User: The target is bacterial methionine synthase: MKPVGKVIIGTVKGDLHDIGKNLVAMMLQGNGFEVVDLGVDVAPEKFIDSVKETGATVIALSALLTTTMPGMKQTIDALQAAGVRDNVKVMIGGAPVTQKFSDEIGADGYAPDAASAVDLAKVLVGIAA

The starting antibody Fv, with its heavy chain (HC) and light chain (LC) each numbered sequentially: VH: QVQLQESGPGLVKPSETLSLTCTVSGFSVSSYAVHWVRQAPGKGLEWLGVIASKGLSAYNTPFTSRLTISVDTSKNQFSLKLSSVTAADTAVYYCARYGEGGFEHWGQGTLVTVSS VL: EIVLTQSPDFQSVTPKEKVTITCRASQDVEDNLHWYQQKPDQSPKLLIKHASTLESGIPSRFSGSGSGTDFTLTINSLEAEDAATYYCQQNLLYPVTFGQGTKLEIK

Here is the predicted structure of the unmutated complex.
């Protein structure tokens, strides 16, 4: 069976929360995705390296603190600076994250829970294909 | 509590555009995905498509040229437009939310009849 | 696209008997197979998710089994209220697809 798509997932730098991220990863795997889980406290360059190494077309960013939410924008900006932003779709989530914030930082989408994340990832992979 | 309700005209003439709304409560239309599924009288269920965050959508292949699914955050509504309808498009139309496994929340459905 | 084929299309059943409905997928869907009950003029109602997990509020006489391509919905002791059409559904791959349905009637 070939995967529907490949998703890199991680909690942004400075944030150590993983329960919601792990649920999203499990649900993506159960819905046909290959998941590359970078864990927590993930610096932007590690996301970039993982894109280059794995060829994943979707990145999922998690943040559970308002003080770490800027790490999502920092990661998107780093992808742009590295010349790989157009190769991937970026989705974001976490308790303090909102659709408004997603729009402000130029993410490709926002998911408020794990079921929504699967729906969003499937749509994003269809666009990227 | 999550609720969805479809509404629209019950009768549409052939070659015209079928236009429906799905009014929701209990969740944000800007953040959650909603699917559309239809059922011709006496027939099975047919998935039409989905709209997700930022209005991103995916459509079932037979409908890609005729179907538009959209969202209006100011009205807390999703919309479906299906152009160039024929009698084959007569069906009950549902909007639904997908959960951890399967469609957990459905609207009550609205019958659209395509007839002269 | 993943085609789901249910069997039988129609079954007339005596109350208290065991009912078995099958769903065969045209390719491996793992456990991404869900079952619905639909009564006349009503929306579908989710019964079983992920092949075998009973949805909250669904009577324990309903159960599901299988993985990969072959799946079964079982009603262990049929009640009159179970007269309905039953559908399987996958969402491993878009497009989301449903089986053609199995209609159960009471003798």
């Amino acid at each position: 069976m070939k995967p529907v798509g490949k998703v890199i997932i991680g909690t942004v730098k400075g944030d150590l929360h993983d329960i919601g991220k792990n649920l999203v990863a499990m649900m993506l795997q159960g819905n046909g995705f290959e998941v590359v889980d970078l864990g927590v406290d993930v610096a932007p360059e590690k996301f970039i390296d993982s894109v280059k190494e794995t060829g994943a077309t979707v990145i999922a960013l998690s943040a559970l603190l308002t003080t770490t939410m800027p790490g999502m924008k920092q990661t998107i900006d780093a992808l742009q600076a590295a010349g790989v932003r157009d190769n991937v779709k970026v989705m974001i989530g976490g308790a303090p994250v909102t659709q408004k914030f997603s729009d402000e930082i130029g993410a490709d989408g926002y998911a408020p829970d794990a079921a929504s994340a699967v729906d969003l990832a499937k749509v994003l992979v269809g666009i990227a294909a | 509590q999550v609720q969805l309700q479809e509404s629209g005209p019950g009768l549409v003439k052939p070659s015209e555009t079928l236009s429906l709304t799905c009014t929701v409560s209990g969740f944000s239309v800007s953040s959650y995905a909603v699917h559309w599924v239809r059922q011709a009288p006496g027939k099975g269920l047919e998935w039409l498509g989905v709209i997700a965050s930022k209005g991103l959508s995916a459509y079932n292949t037979p409908f890609t040229s005729r179907l538009t699914i959209s969202v209006d955050t100011s009205k807390n509504q999703f919309s479906l437009k299906l152009s160039s309808v024929t009698a084959a498009d007569t069906a009950v139309y549902y909007c639904a939310r997908y959960g951890e496994g399967g469609f957990e929340h459905w609207g009550q459905g609205t019958l659209v009849t395509v007839s002269s | 696209e993943i085609v789901l084929t249910q069997s039988p299309d129609f079954q007339s059943v005596t109350p208290k008997e065991k009912v078995t409905i099958t769903c065969r997928a045209s390719q491996d869907v793992e456990d991404n197979l869900h079952w619905y009950q639909q009564k006349p003029d009503q929306s579908p109602k989710l019964l079983i998710k992920h092949a075998s997990t009973l949805e909250s509020g669904i009577p324990s006489r309903f159960s599901g089994s299988g993985s990969g391509t072959d799946f079964t919905l079982t009603i262990n002791s049929l009640e009159a209220e179970d007269a309905a059409t039953y559908y399987c559904q996958q969402n491993l791959l878009y497009p989301v697809t449903f089986g053609q349905g199995t209609k159960l009637e009471i003798k």

Advisor: Every structure and effect on binding here is a model's prediction, presumably a fair guess but never a measurement.

User: What happens with HC Tyr98→Thr, HC Gly99→Arg and LC Asp28→Pro?

Advisor: This design comes out far behind its parent, the starting Fv, in the prediction. Originally, HC Tyr98 grazes target Ala115 and Asp119, HC Gly99 grazes Ala115, and LC Asp28 just reaches target Met1. The variant has no reliable pose, so its contacts are unknown, though arginine may need more room than a glycine site offers.

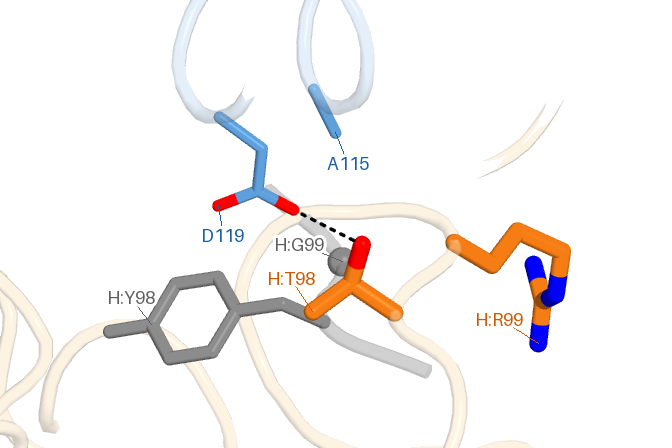
HC Tyr98→Thr and Gly99→Arg near target Ala115 and Asp119, with old side chains gray, new ones orange and target residues blue. Throughout, dashed lines are the polar contacts of just the one model drawn; the text follows the consensus of the predictions, so the two can differ.

User: And HC Ser30→Lys with HC Tyr98→Met?

Advisor: The pair is predicted to destabilize the complex greatly. In the parent, HC Ser30 rests against target Gln99, and HC Tyr98 makes only glancing contact. The model cannot place the variant with confidence, and neither change can be blamed alone.

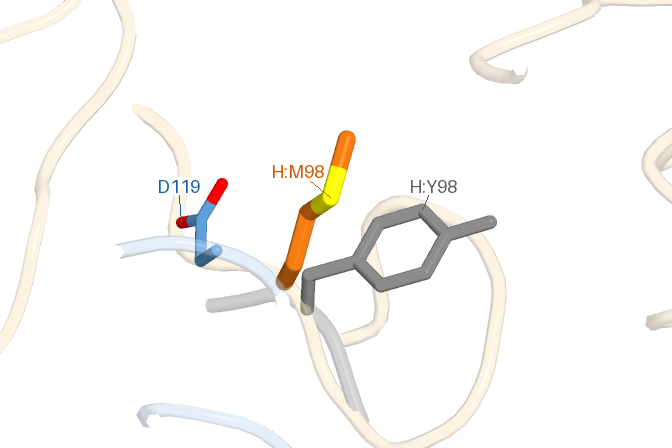
HC Tyr98→Met beside target Asp119.

User: What about HC Lys54→Leu and LC Asp28→Ser?

Advisor: By the score, it is far inferior to the parent. HC Lys54 forms a salt bridge with target Asp103, hydrogen-bonds to the Ala107 backbone and lies against Asp108 and Gly109. No dependable pose emerges, but a leucine side chain cannot supply those polar bonds, which plausibly matters more than altering the faint contact of LC Asp28.

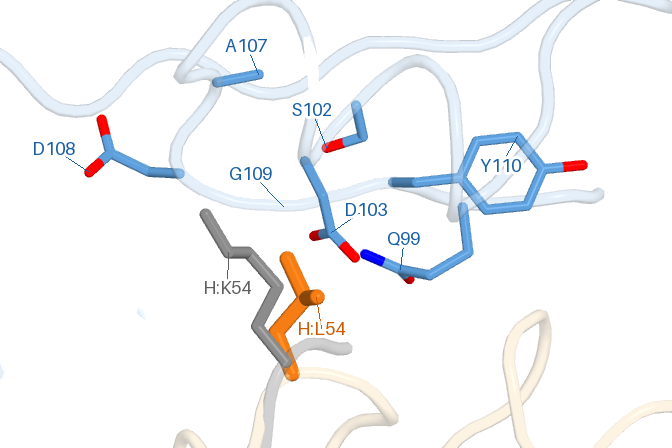
HC Lys54→Leu, overlaid on the parent's pose, near target Asp103, Ala107, Asp108 and Gly109.

User: How do HC Ser53→Asn and LC Tyr94→Thr fare?

Advisor: They fall far behind in the prediction. HC Ser53 nestles against target Gly109, Tyr110 and Leu120, hydrogen-bonding to Gln99 and the Tyr110 backbone, while LC Tyr94 leans on target Lys122. The new arrangement is uncertain. Asparagine may crowd the serine's niche, and threonine may be too short to reach the lysine.

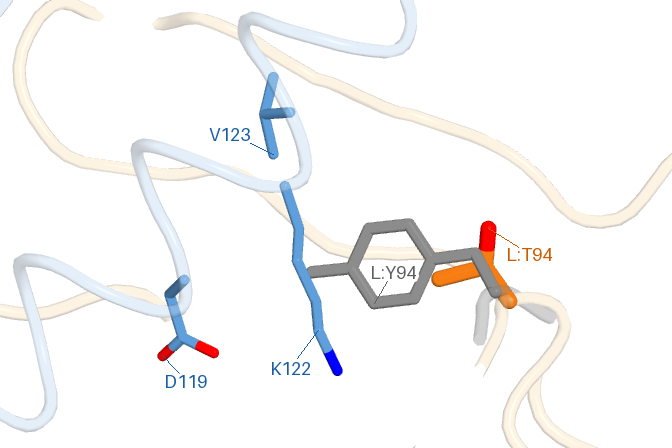
LC Tyr94→Thr, overlaid on the parent's pose, with target Asp119, Lys122 and Val123.

User: Suppose the changes are HC Ala33→Arg and LC Tyr94→Ala?

Advisor: A large destabilization is predicted. HC Ala33 sits against target Asp119, so arginine offers a complementary charge but perhaps cannot fit. Alanine at LC 94 also removes the ring that meets target Lys122. Without a trustworthy pose, both explanations remain inferences.

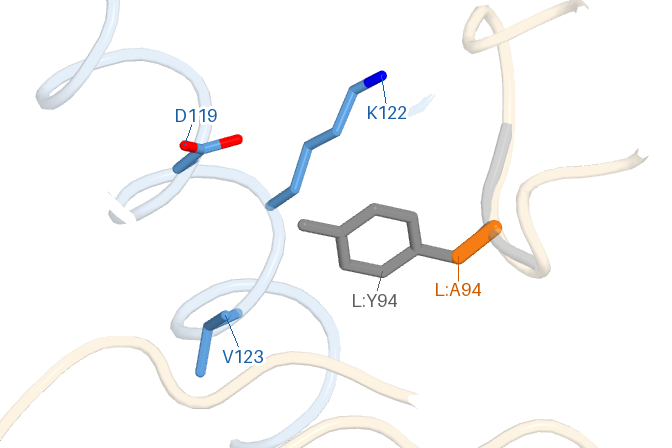
LC Tyr94→Ala, overlaid on the parent's pose, with target Asp119, Lys122 and Val123.

User: What does HC Ser30→Lys do alongside LC Asn91→Ser?

Advisor: That design is much inferior by the score. The parent's LC Asn91 hydrogen-bonds to target Lys122 through both backbone and side chain, and the shorter serine might lose the side-chain bond. Lysine at HC 30 could also fit poorly beside target Gln99, but the variant's placement is too uncertain to tell.

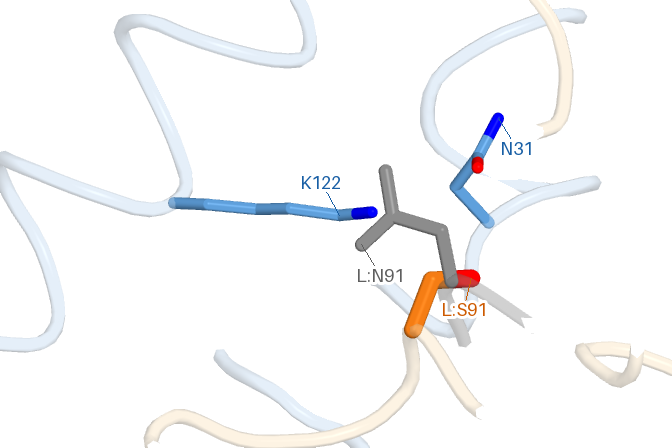
LC Asn91→Ser near target Asn31 and Lys122.

User: How about HC Tyr32→Thr, HC His35→Gln and LC Glu30→Thr?

Advisor: The prediction puts it far behind the parent. Beforehand, HC Tyr32 contacts target Pro112, HC His35 hydrogen-bonds to target Asp119, and LC Glu30 touches target Met1. The new contacts are unresolved. Aromatic rings pair well with proline, so losing the tyrosine may hurt, as may altering the bond to Asp119.

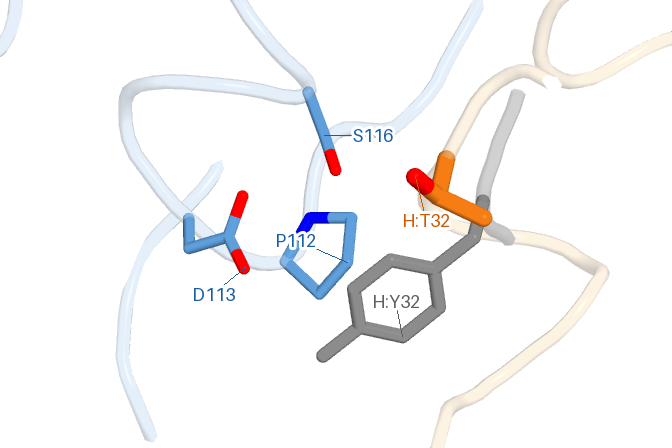
HC Tyr32→Thr, overlaid on the parent's pose, near target Pro112, Asp113 and Ser116.

User: And HC Tyr32→Asp, LC Asp28→Glu and LC Leu93→Tyr?

Advisor: Together they are predicted to destabilize the complex severely. The model finds no convincing pose. Aspartate removes the ring from target Pro112 and may bring negative charge near Asp113, while tyrosine could be too bulky where LC Leu93 meets target Val4. LC 28, at the fringe, keeps its charge.

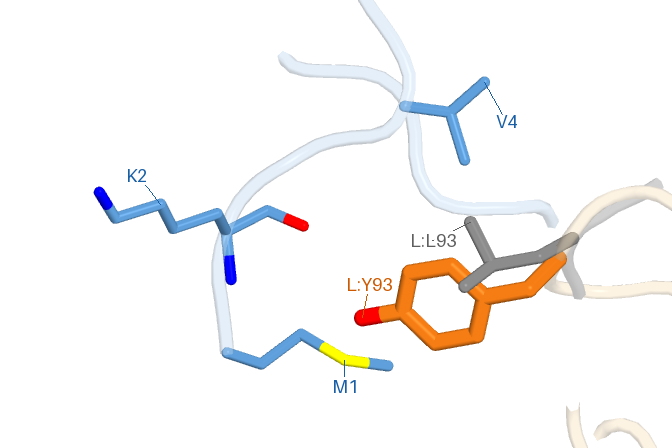
LC Leu93→Tyr, overlaid on the parent's pose, with target Met1, Lys2 and Val4.

User: What comes of HC Arg97→Lys with LC Asn32→Asp?

Advisor: The score rates it far inferior. In the parent, HC Arg97 brushes target Asp113, and LC Asn32 hydrogen-bonds to target Asn31. Lysine has less reach than arginine, and aspartate lacks asparagine's hydrogen-bond donor. Either could matter, though there is no reliable pose to check.

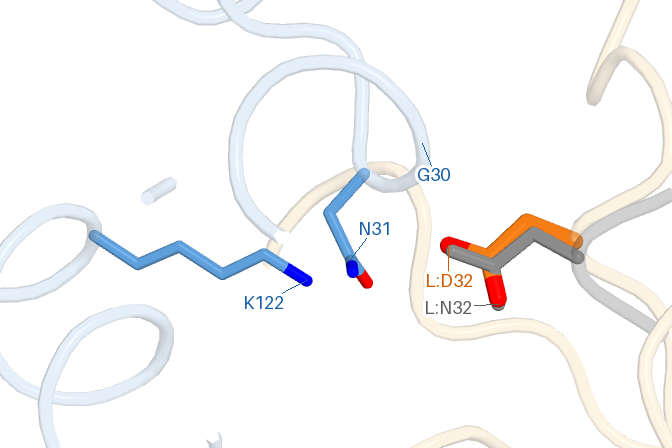
LC Asn32→Asp beside target Gly30, Asn31 and Lys122.

User: What if HC Lys54→Leu is paired with LC Glu30→Gly?

Advisor: It trails the parent by a wide margin in the prediction. Its contacts cannot be read with confidence, but leucine again removes the charge that pairs with target Asp103. Glycine also deletes the side chain next to target Met1 and may loosen its loop.

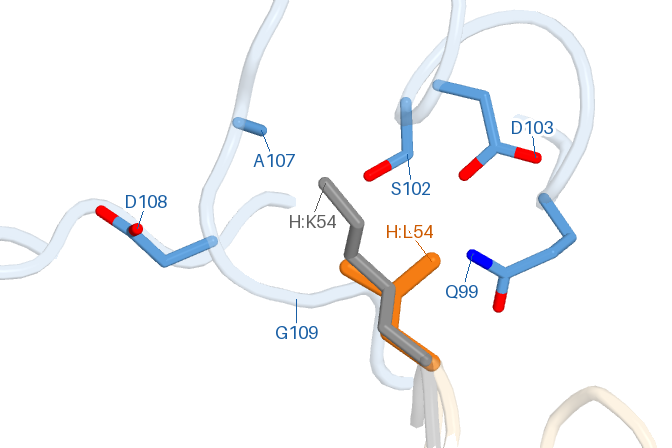
HC Lys54→Leu near target Gln99, Asp103 and Ala107.

User: How do HC Leu56→Ile and HC Glu100→Asp compare with the parent?

Advisor: They are predicted to be strongly destabilizing. HC Leu56 lies against target Ile127 and HC Glu100 against target Met27, while the variant has no settled pose. Both changes preserve chemical character, so the cost may come from different branching or shorter reach.

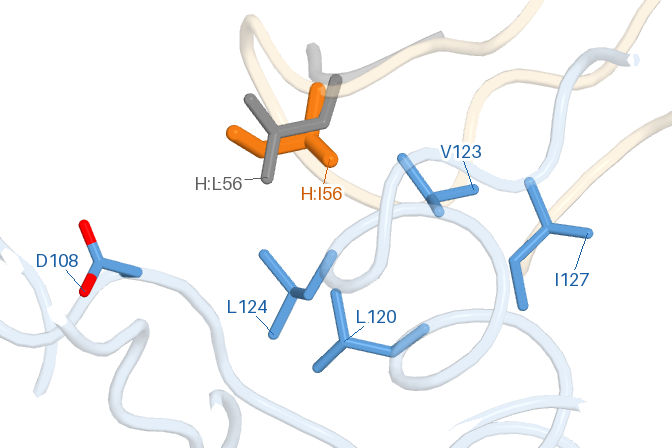
HC Leu56→Ile among target Leu120, Val123, Leu124 and Ile127.

User: And HC Lys54→Arg with HC Ser57→Thr?

Advisor: This is far inferior by the score, so the starting Fv remains the parent. HC Arg54 keeps the salt bridge to target Asp103 and reaches Gln99, but gives up the Ala107 backbone bond and contact with Asp108 and Gly109. HC 57 skims target Val123 either way. Elsewhere, HC Tyr32 gains a hydrogen bond to target Asp113, HC Ser53 leaves target Gly109, and LC Leu92 loses its backbone bond to target Lys122. The losses may outweigh the gains.

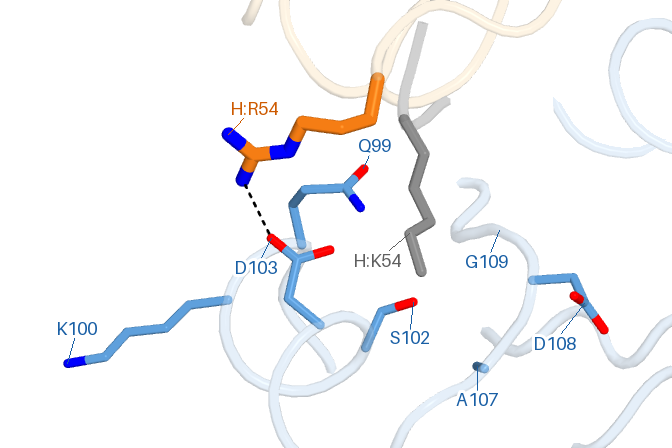
HC Lys54→Arg with target Gln99, Asp103, Ala107, Asp108 and Gly109.

User: What about HC Ser31→Asn, HC Lys54→Arg and HC Tyr98→Arg?

Advisor: This design comes out ahead in the prediction and becomes the parent. Where tyrosine hardly reached the target, HC Arg98 in CDR-H3 forms a salt bridge with target Asp119, hydrogen-bonds to target Asn31 and contacts Val118, although it approaches the like-charged Lys122. HC Arg54 holds both target Asp103 and the Ala107 backbone, and HC 31 still meets target Tyr110 and Pro112.

HC Tyr32 gains contact with target Asp113 and Ser116, while LC Asn32 and LC Asn91 lose side-chain bonds to target Asn31 and Lys122, respectively. Pairing with Asp119 is a plausible source of the gain, but the three changes are not separated.

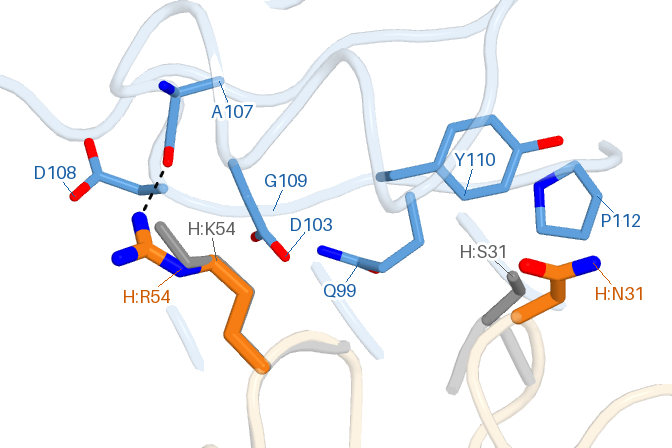
HC Lys54→Arg and Ser31→Asn near target Asp103, Ala107, Tyr110 and Pro112.

User: What do HC Ala52→Leu and LC Glu30→Asp do on that parent?

Advisor: They are predicted to stabilize the complex, and both carry forward. HC 52 touches the hydrophobic target residues Leu120 and Val123 before and after, and LC 30 stays against target Met1. HC Arg54 gains contact with target Gln99 as HC Ser30 loses it, and the hydrogen bonds to the target backbone at Tyr110 and Ala107 disappear. These contacts do not explain the improvement.

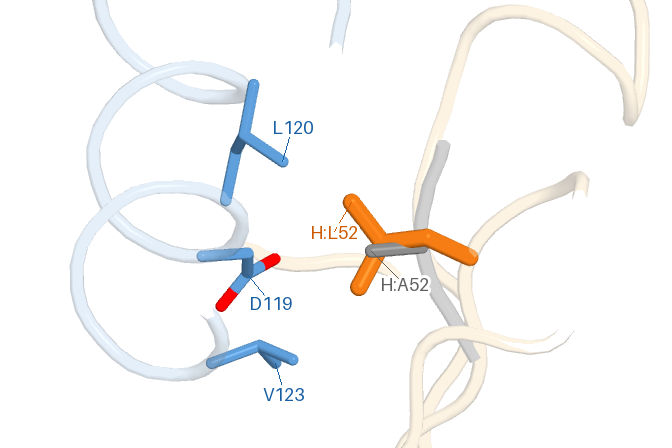
HC Ala52→Leu beside target Asp119, Leu120 and Val123.

User: And HC Asn31→Ser with HC Leu52→Ala?

Advisor: The result is superior by the score and becomes the parent, with both positions back at their starting residues. HC Ser31 touches target Tyr110 as well as Pro112, while HC Ala52 keeps target Leu120 and lets go of Val123. HC Ser53 regains its bond to the target's Tyr110 backbone, though HC Tyr32 loses its bond to target Asp113. Smaller neighbours may help HC Ser53 settle, and leucine may not have driven the previous gain.

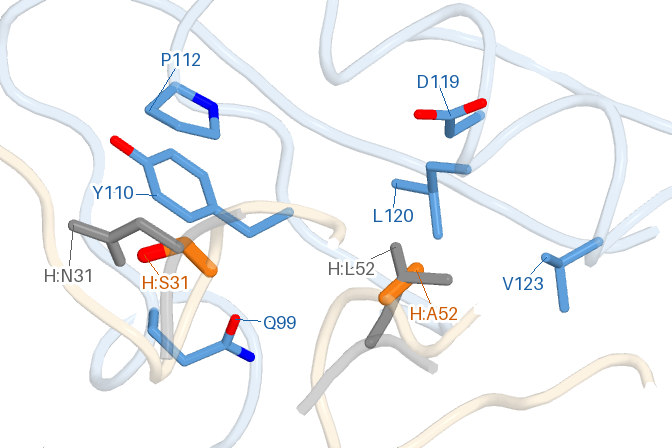
HC Asn31→Ser and Leu52→Ala with target Tyr110, Pro112, Leu120 and Val123.

User: How does HC Ser57→Arg with HC Ala58→Leu fare?

Advisor: It lands far behind in the prediction, so the parent stays. Both original residues skim target Val123. HC Arg57 only grazes target Val123 and Ile127, while HC Leu58 meets target Gly126. HC Tyr32 recovers its bond to target Asp113, but hydrogen bonds from HC Ser53 to target Gln99 and from the HC Glu100 backbone to target Asn31 vanish. The added bulk may shift the antibody's seating.

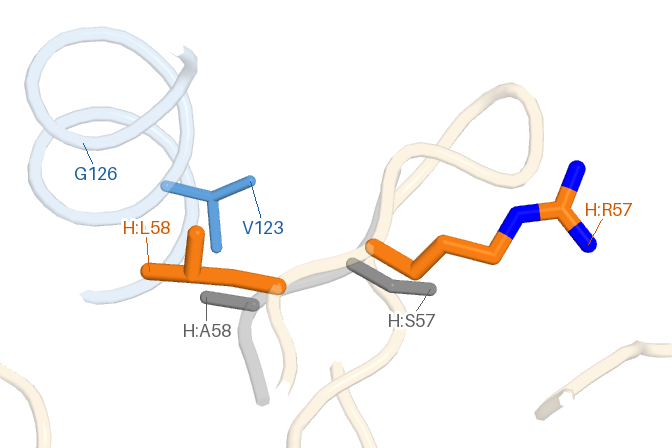
HC Ala58→Leu and Ser57→Arg near target Val123 and Gly126.

User: Which design is best overall?

Advisor: The one carrying HC Lys54→Arg, HC Tyr98→Arg and LC Glu30→Asp. It comes out far ahead of the start in the prediction, with a confidently modelled interface.

Its sequence: VH: QVQLQESGPGLVKPSETLSLTCTVSGFSVSSYAVHWVRQAPGKGLEWLGVIASRGLSAYNTPFTSRLTISVDTSKNQFSLKLSSVTAADTAVYYCARRGEGGFEHWGQGTLVTVSS VL: EIVLTQSPDFQSVTPKEKVTITCRASQDVDDNLHWYQQKPDQSPKLLIKHASTLESGIPSRFSGSGSGTDFTLTINSLEAEDAATYYCQQNLLYPVTFGQGTKLEIK

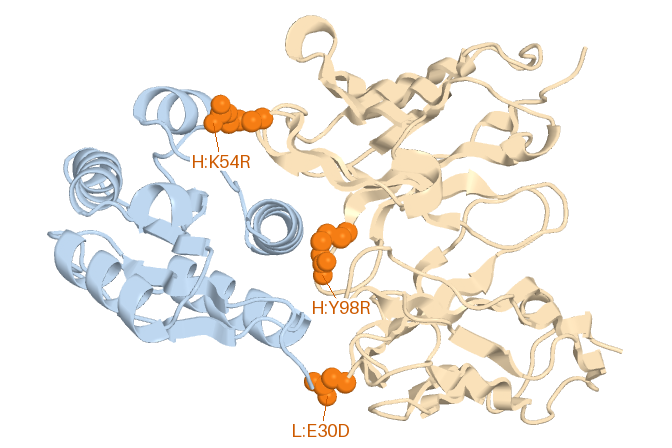
The whole final complex, with the target pale blue, the antibody pale orange and side chains that differ from the start as orange spheres.

User: What does this target want from a binder?

Advisor: The predictions favor positive side chains facing its aspartates: HC Arg54 at target Asp103, HC Arg97 at Asp113 and HC Arg98 at Asp119, which also hydrogen-bonds with HC His35 and LC Tyr94. They favor small residues at HC 31, 33, 52 and 53, with HC Ser53 bonding to target Gln99 and the Tyr110 backbone. Aromatic rings suit HC 32 against target Pro112 and LC 94 against target Lys122, which the LC 91 and 92 backbones also hold. Leucines at HC 56 and at LC 92 and 93 cover target Leu124 and Val4, respectively.

Designs that put leucine at HC 54, remove those rings, or add bulk at HC 30, 33, 53, 57, 58 or 99 all fall far behind in the prediction. Because the changes come in groups, these are cautions rather than verdicts on single residues.